The site on this tail protein posed a mixed chemical problem. Its strands and loops placed hydrophobic side chains beside acidic ones and exposed backbone, so a binder had to cover nonpolar surface without leaving polar groups buried and unpaired.

Target sequence: MADELRIGVTMSFEKGGAKARRAEHIEVDVTGDAFNHDVQSVGTTEEQLAQGADLGTPGYCFLKNMDSTNYVEVGSTTGVYDIKLLAGEVALYRHNSATIYAKANTAACLVEYFLIEA

Starting antibody Fv: VH: EVQLVQSGAEVKKPGESLKISCKGSGYDFTKFSIGWVRQMPGKGLEWMGDIIPANSYITYSEKFKVQVTISADKSISTAYLQWSSLKASDTAMYYCARRNYYKTYGHGLALDYWGQGTLVTVSS VL: DIVMTQTPLSLSVTPGQPASISCRSSQSLLYGNGSTNLHWYLQKPGQSPQLLIYKVSNRFSGVPDRFSGSGSGTDFTLKISRVEAEDVGVYYCSQHMFLLSTFGQGTKVEIK

Folding the sequences together gives this model.
Amino acid sequence: MADELRIGVTMSFEKGGAKARRAEHIEVDVTGDAFNHDVQSVGTTEEQLAQGADLGTPGYCFLKNMDSTNYVEVGSTTGVYDIKLLAGEVALYRHNSATIYAKANTAACLVEYFLIEA
Amino acid sequence: EVQLVQSGAEVKKPGESLKISCKGSGYDFTKFSIGWVRQMPGKGLEWMGDIIPANSYITYSEKFKVQVTISADKSISTAYLQWSSLKASDTAMYYCARRNYYKTYGHGLALDYWGQGTLVTVSS
Amino acid sequence: DIVMTQTPLSLSVTPGQPASISCRSSQSLLYGNGSTNLHWYLQKPGQSPQLLIYKVSNRFSGVPDRFSGSGSGTDFTLKISRVEAEDVGVYYCSQHMFLLSTFGQGTKVEIK
Repeated sequence: MADELRIGVTMSFEKGGAKARRAEHIEVDVTGDAFNHDVQSVGTTEEQLAQGADLGTPGYCFLKNMDSTNYVEVGSTTGVYDIKLLAGEVALYRHNSATIYAKANTAACLVEYFLIEA
Repeated sequence: EVQLVQSGAEVKKPGESLKISCKGSGYDFTKFSIGWVRQMPGKGLEWMGDIIPANSYITYSEKFKVQVTISADKSISTAYLQWSSLKASDTAMYYCARRNYYKTYGHGLALDYWGQGTLVTVSS
Repeated sequence: DIVMTQTPLSLSVTPGQPASISCRSSQSLLYGNGSTNLHWYLQKPGQSPQLLIYKVSNRFSGVPDRFSGSGSGTDFTLKISRVEAEDVGVYYCSQHMFLLSTFGQGTKVEIK
């Protein structure tokens, strides 16, 4: 059976009478069982989100900053962070390199990540 | 001094509910997870699951996922292991132990300090 | 699940002699940053388990230096250079990778 990866997202916003809503569902074929699901303590010096030795290039990624206060920045190139996760925030996207770099602002944050091999 | 103190031994009948506790002291309870480990009589150790009390993030062993509920109350530095309906096969020693998640780059470490164990006996 | 296989399952040792316990994992325990979450525990008779070695080769606080760990990838070894009477018990290897832990079957060490 294809469709091993199913992604559903909903974003609803309402403020001051303005409303916006978007919902999407996609299904992606993934050969085999190549994935990692882990939690890492990300410090204030840039580091890679560590993946198992047998995972190749990450494809779709789910990231959650589990910290209650501090934020984490995430990127594909050292020193360049296009994604910022405030306390409790998540990102779901296809990562565009072999490694995921992350750095917390003032203190370590636990980051949950779920990596599906590309 | 780091201590994990578990609730006392239990003797129960099949079908009864049970909630056992593990209270941590001597450290910042919110900087560690609590893991639960089962040891059936005469058998080895089996990991049941971990909870990170700071955010109530729970990971279960697939074997135990529908058999028990793990929870914590960080305001009293206590983790819990709970059954809604005990079976005779739940007779075992249950340990809690803590795991450091914050110490270094990477992932949760070893179970460094262990509770004294709670013996649960379920007899028909 | 990652299966941890210990050999031997039972070991009788003359006091003062070395002992060696092997642990093999069903898949690599290596992370891309070089770390390996492979640990060793001892459960003495009638006691709770206690941590001996964490991350392959690091002795936990208070563990005598006659205990050492080594290995990489899927093959790991715990060595006791000179077994003492207080070392009797069941030794477990364990991994904690991808949020999940598994234990080996245990190796019972006895003095003969």

Binder residues carry HC (heavy chain) or LC (light chain), and target residues carry no prefix. Numbering is sequential along each chain rather than by an antibody scheme. All structures and binding outcomes here were computed predictions, not measurements.

## Variant 1: LC Y31→L

LC Y31, in CDR-L1, hydrogen-bonded to D38 and lay against D38 and A50. Under LC Y31→L, the predicted interface became weaker, and the starting design remained the incumbent. Leucine only grazed the A50–A53 loop. With no polar group to offer D38, it probably left that carboxylate less well satisfied.

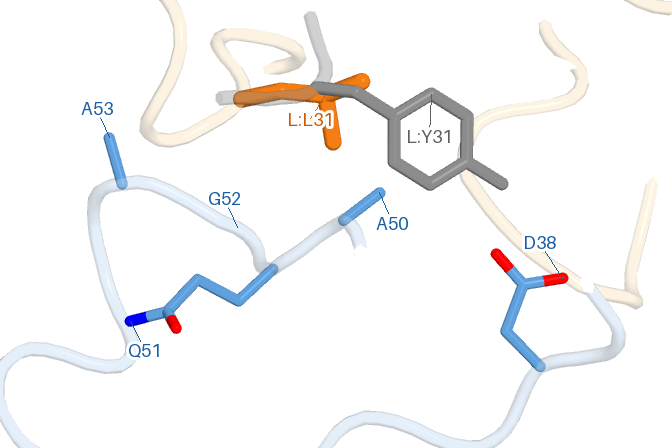
LC Y31→L near D38 and A50–A53, with the old side chain gray, the new one orange and target residues blue. Throughout, dashed lines are the polar contacts of just the one model drawn; the discussion ignores those that don't recur across predictions.

## Variant 2: HC Y102→L

HC Y102, in CDR-H3, rested on L110. The edit modeled here was HC Y102→L, and it appeared to impair binding. Leucine settled against S41 instead, suggesting that hydrophobicity alone could not replace the ring's reach toward L110.

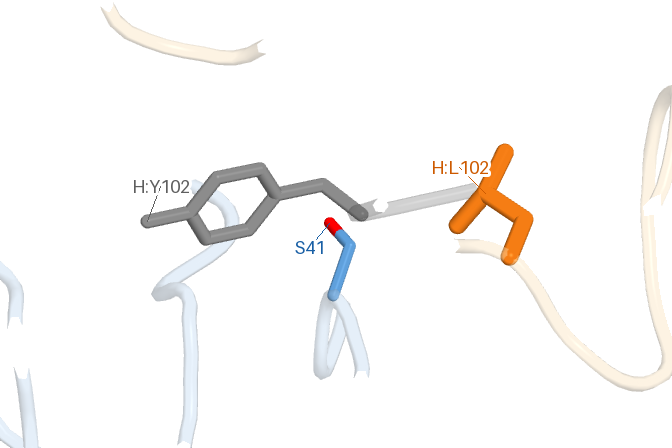
HC Y102→L beside S41, with the old binder superimposed on the new pose.

## Variant 3: LC Y31→P

Proline replaced the tyrosine that contacted D38 and A50. Against the incumbent, LC Y31→P lost heavily on predicted binding. No reliable bound arrangement emerged. Proline cannot donate a hydrogen bond to D38, and its constrained backbone may also have distorted CDR-L1.

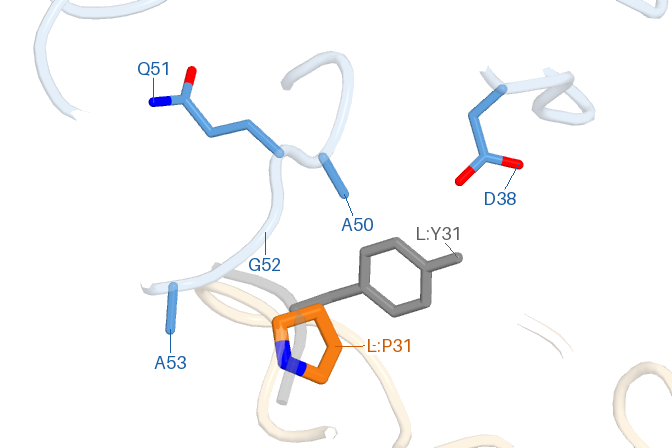
LC Y31→P superimposed on the earlier design's pose, near D38 and A50–A53.

## Variant 4: HC N55→Y

HC N55, in CDR-H2, only brushed M66. My read on HC N55→Y was a gain in predicted affinity, and the variant became the incumbent. Tyrosine lay against M66, D67 and L110, while HC Y102 picked up A108. The ring probably covered a hydrophobic patch that asparagine was too small and polar to fill.

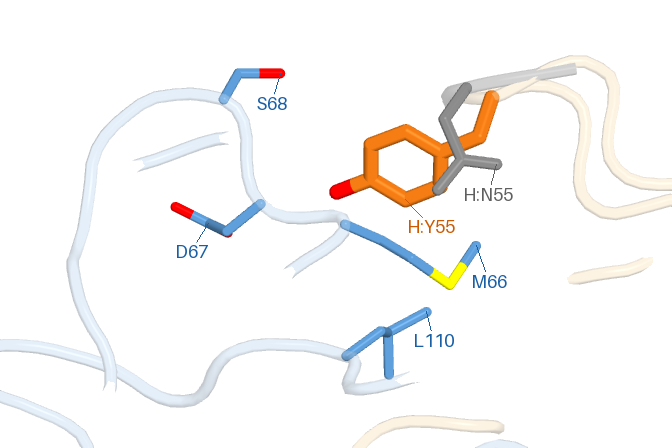
HC N55→Y with M66, D67, S68 and L110.

## Variant 5: HC Y55→F, HC Y57→R, LC N33→I

HC Y55 contacted M66, D67 and L110. Nearby HC Y57 hydrogen-bonded to H37 and E112 and leaned on V39, M66 and E112, while LC N33 touched A50. The binder with all three edits was a far weaker predicted hit than the incumbent. It could not be placed on the target with confidence. Putting charged arginine against V39 and M66 was a plausible cause, but no edit was isolated.

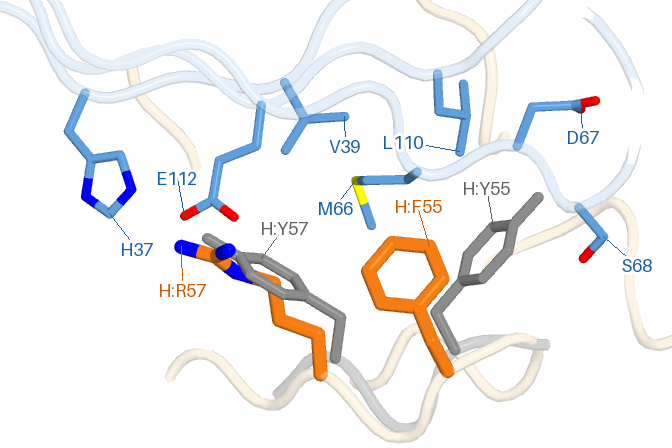
HC Y57→R and HC Y55→F superimposed on the earlier pose, near H37, V39, M66, L110 and E112.

## Variant 6: LC Y31→R, LC G32→L, LC L99→G

LC Y31 bonded to D38 and touched A50 and Q51, and LC G32 paired backbones with Q51. LC L99, in CDR-L3, lay along H37, D38 and V39. Under these edits, the predicted interface became neither stronger nor weaker, and the incumbent stayed.

LC R31 formed a salt bridge with D38 and bonded to the A50 backbone. LC L32 kept the backbone pairing and added packing against Q51. LC G99 gave up leucine's packing but made a backbone hydrogen bond to D38, and HC Y57 lost its bond to H37. Gains and losses may have canceled.

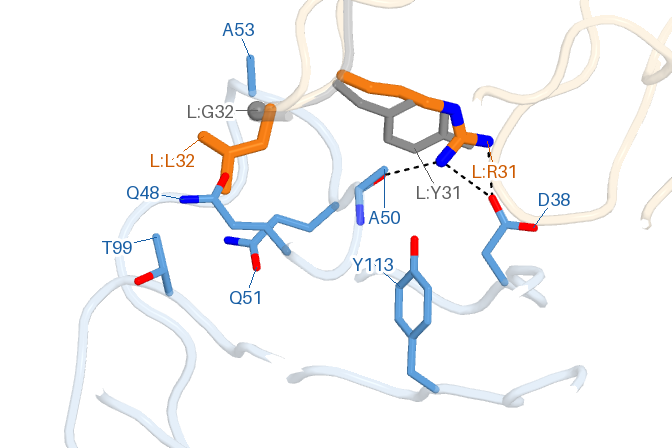
LC Y31→R and LC G32→L near D38, A50, Q51 and A53.

## Variant 7: HC K103→L

HC K103, in CDR-H3, formed a salt bridge with E47. As modeled, HC K103→L appeared to impair binding. Leucine found no lasting contact, and three others vanished: HC I52 with L110, HC Y55 with D67 and HC Y102 with A108. The charge pair may have helped seat the heavy chain.

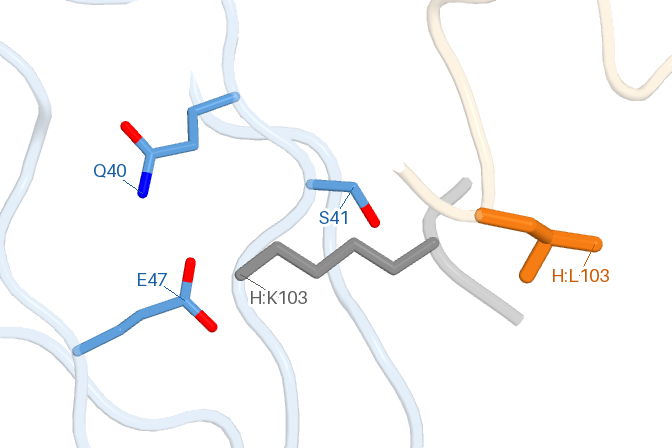
HC K103→L with Q40, S41 and E47.

## Variant 8: LC L99→K

LC L99 covered the H37–V39 strand. Against the incumbent, LC L99→K lost by a wide margin on predicted binding, and its placement was too uncertain for contacts to be read. Glycine had been tolerated here alongside other edits, so burying a charge seemed a likelier cause than losing leucine alone.

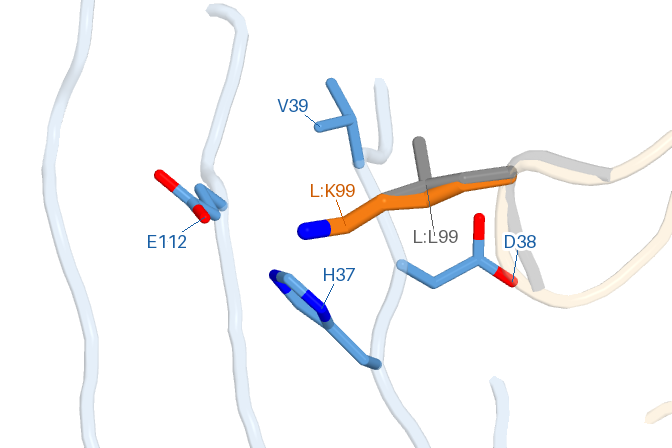
LC L99→K superimposed on the earlier pose, near H37, D38, V39 and E112.

## Variant 9: HC I52→L, LC G32→L, LC F98→R

HC I52, in CDR-H2, touched L110, and LC G32 paired with Q51. LC F98, in CDR-L3, rested on N36 and G52, with its backbone bonded to D38. My read on the trio was a loss in predicted affinity.

Both leucines kept the earlier contacts, and LC L32 added packing against Q51. LC R98 left G52, retained N36 and D38, engaged F35 and formed a salt bridge with D54. HC Y55 lost D67. The new polar contacts may not have repaid the loss of the ring, although the blame could not be assigned to one edit.

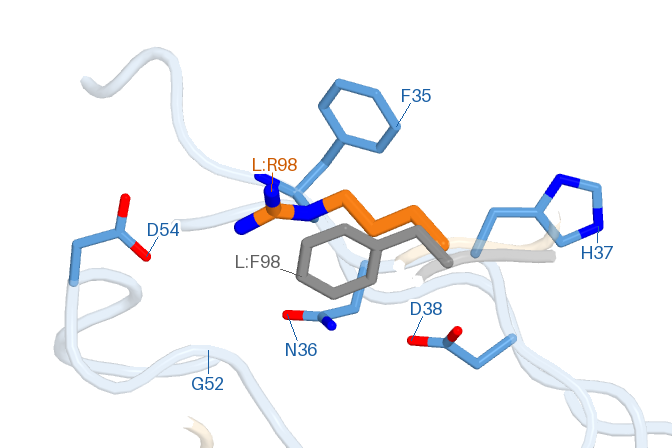
LC F98→R with F35–D38, G52 and D54.

## Variant 10: HC T104→E

HC T104, in CDR-H3, had no consistent contact with the target. The binder with HC T104→E was a stronger predicted hit and became the incumbent. Glutamate only skimmed A108, so the contacts did not explain the gain.

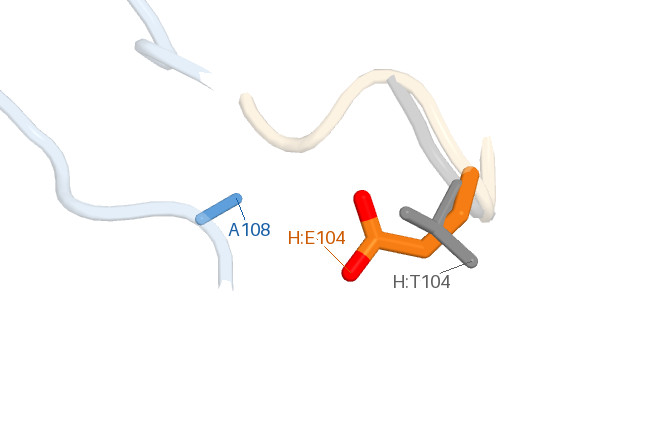
HC T104→E beside A108.

## Variant 11: HC Y55→N, HC Y57→F, LC Y31→R

HC Y55 covered M66, D67 and L110, HC Y57 bonded to H37 and E112, and LC Y31 bonded to D38. Under the three edits, the predicted interface became weaker. HC N55 scarcely reached M66. HC F57 kept the ring's packing without its hydrogen bonds, and LC R31 paired with D38 and bonded to Y113. Reversing the edit of variant 4 probably contributed to the loss.

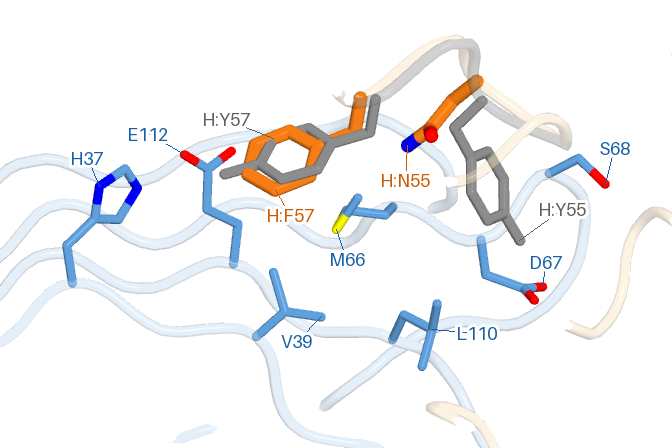
HC Y57→F and HC Y55→N near H37, V39, M66, L110 and E112.

## Variant 12: HC Y102→E

HC Y102 lay across A108 and L110. The modeled edit, HC Y102→E, appeared to impair binding. Glutamate only brushed S41, and HC K103 lost its packing and hydrogen bond with that serine. As with leucine, leaving L110 less covered was the likely cost.

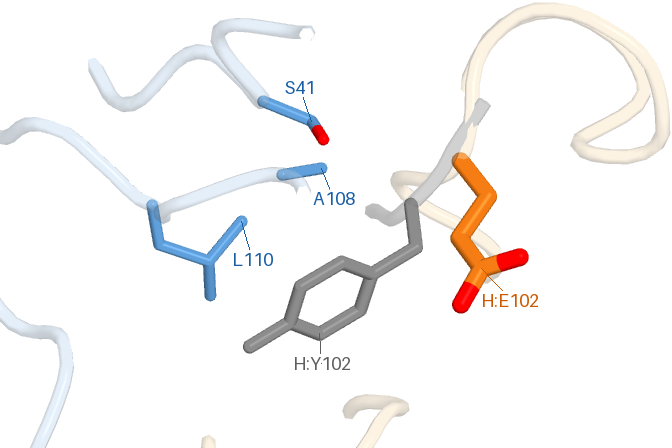
HC Y102→E with S41, A108 and L110.

## Variant 13: HC Y55→N, LC Y31→S, LC N33→S

HC Y55 contacted M66, D67 and L110, LC Y31 engaged D38, A50 and Q51, and LC N33 touched A50. Against the incumbent, this set lost badly on predicted binding. HC N55 retained only M66, both serines merely grazed the loop around A50, and the bond from LC 31 to D38 disappeared. Smaller side chains probably thinned both halves of the interface at once.

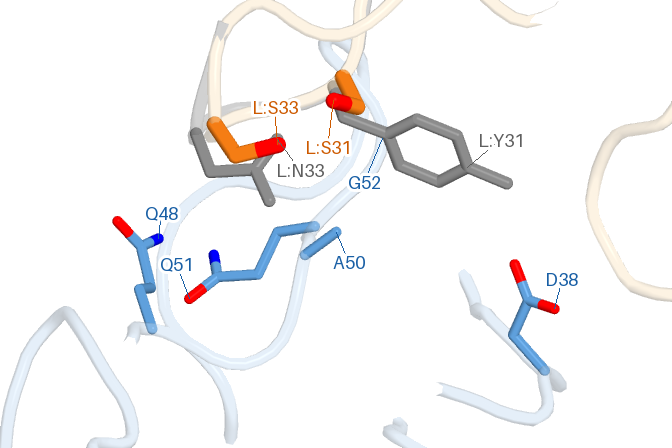
LC Y31→S and LC N33→S with D38, Q48 and A50–G52.

## Variant 14: HC Y55→F, HC Y57→F, LC G32→S

HC Y55 covered M66, D67 and L110. HC Y57 lay on V39, M66 and E112 and bonded to H37 and E112, while LC G32 paired backbones with Q51. My read on these edits was a gain in predicted affinity, and all three were carried forward.

HC F55 kept M66 and L110, and HC F57 kept its packing but lost both hydrogen bonds. LC S32 added packing against Q51 and a second bond to its backbone, and LC Y31 gained packing against D38. The two CDR-H2 hydroxyls seemed dispensable in this combination, but no single edit could be credited.

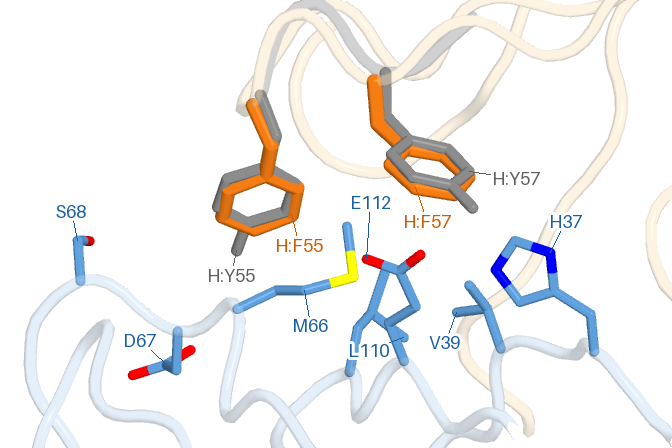
HC Y57→F and HC Y55→F near H37, V39, M66, L110 and E112.

## The resulting design

Variant 14 was the overall best and was predicted to bind far better than the start. It carried HC N55→F, HC Y57→F, HC T104→E and LC G32→S, and its interface was modeled with confidence.

Final sequence: VH: EVQLVQSGAEVKKPGESLKISCKGSGYDFTKFSIGWVRQMPGKGLEWMGDIIPAFSFITYSEKFKVQVTISADKSISTAYLQWSSLKASDTAMYYCARRNYYKEYGHGLALDYWGQGTLVTVSS VL: DIVMTQTPLSLSVTPGQPASISCRSSQSLLYSNGSTNLHWYLQKPGQSPQLLIYKVSNRFSGVPDRFSGSGSGTDFTLKISRVEAEDVGVYYCSQHMFLLSTFGQGTKVEIK

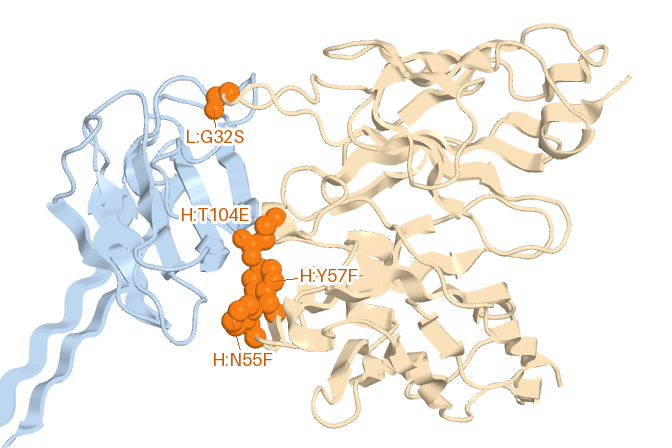
The final complex, with the target pale blue, the binder pale orange and side chains that differ from the start as orange spheres.

## What this target wanted

On the heavy chain, the predictions favored aromatic rings at HC 55, 57 and 102, which joined the unedited HC Y101 in covering V39, M66, A108 and L110. They also favored lysine at HC 103 opposite E47 and, for unclear reasons, glutamate at HC 104.

On the light chain, they favored a long hydrogen-bond donor at LC 31 for D38. Tyrosine served, while arginine was seen only in combinations. LC L30 and LC S32 paired with the backbone at A53 and Q51, and nonpolar LC F98 and LC L99 covered the N36–V39 strand.

The predictions disfavored leucine or proline at LC 31, lysine at LC 99, leucine or glutamate at HC 102, and leucine at HC 103. Arginine at HC 57 or LC 98, serine at LC 31 and replacements of LC N33 appeared only in losing combinations, so the case for avoiding them was less certain.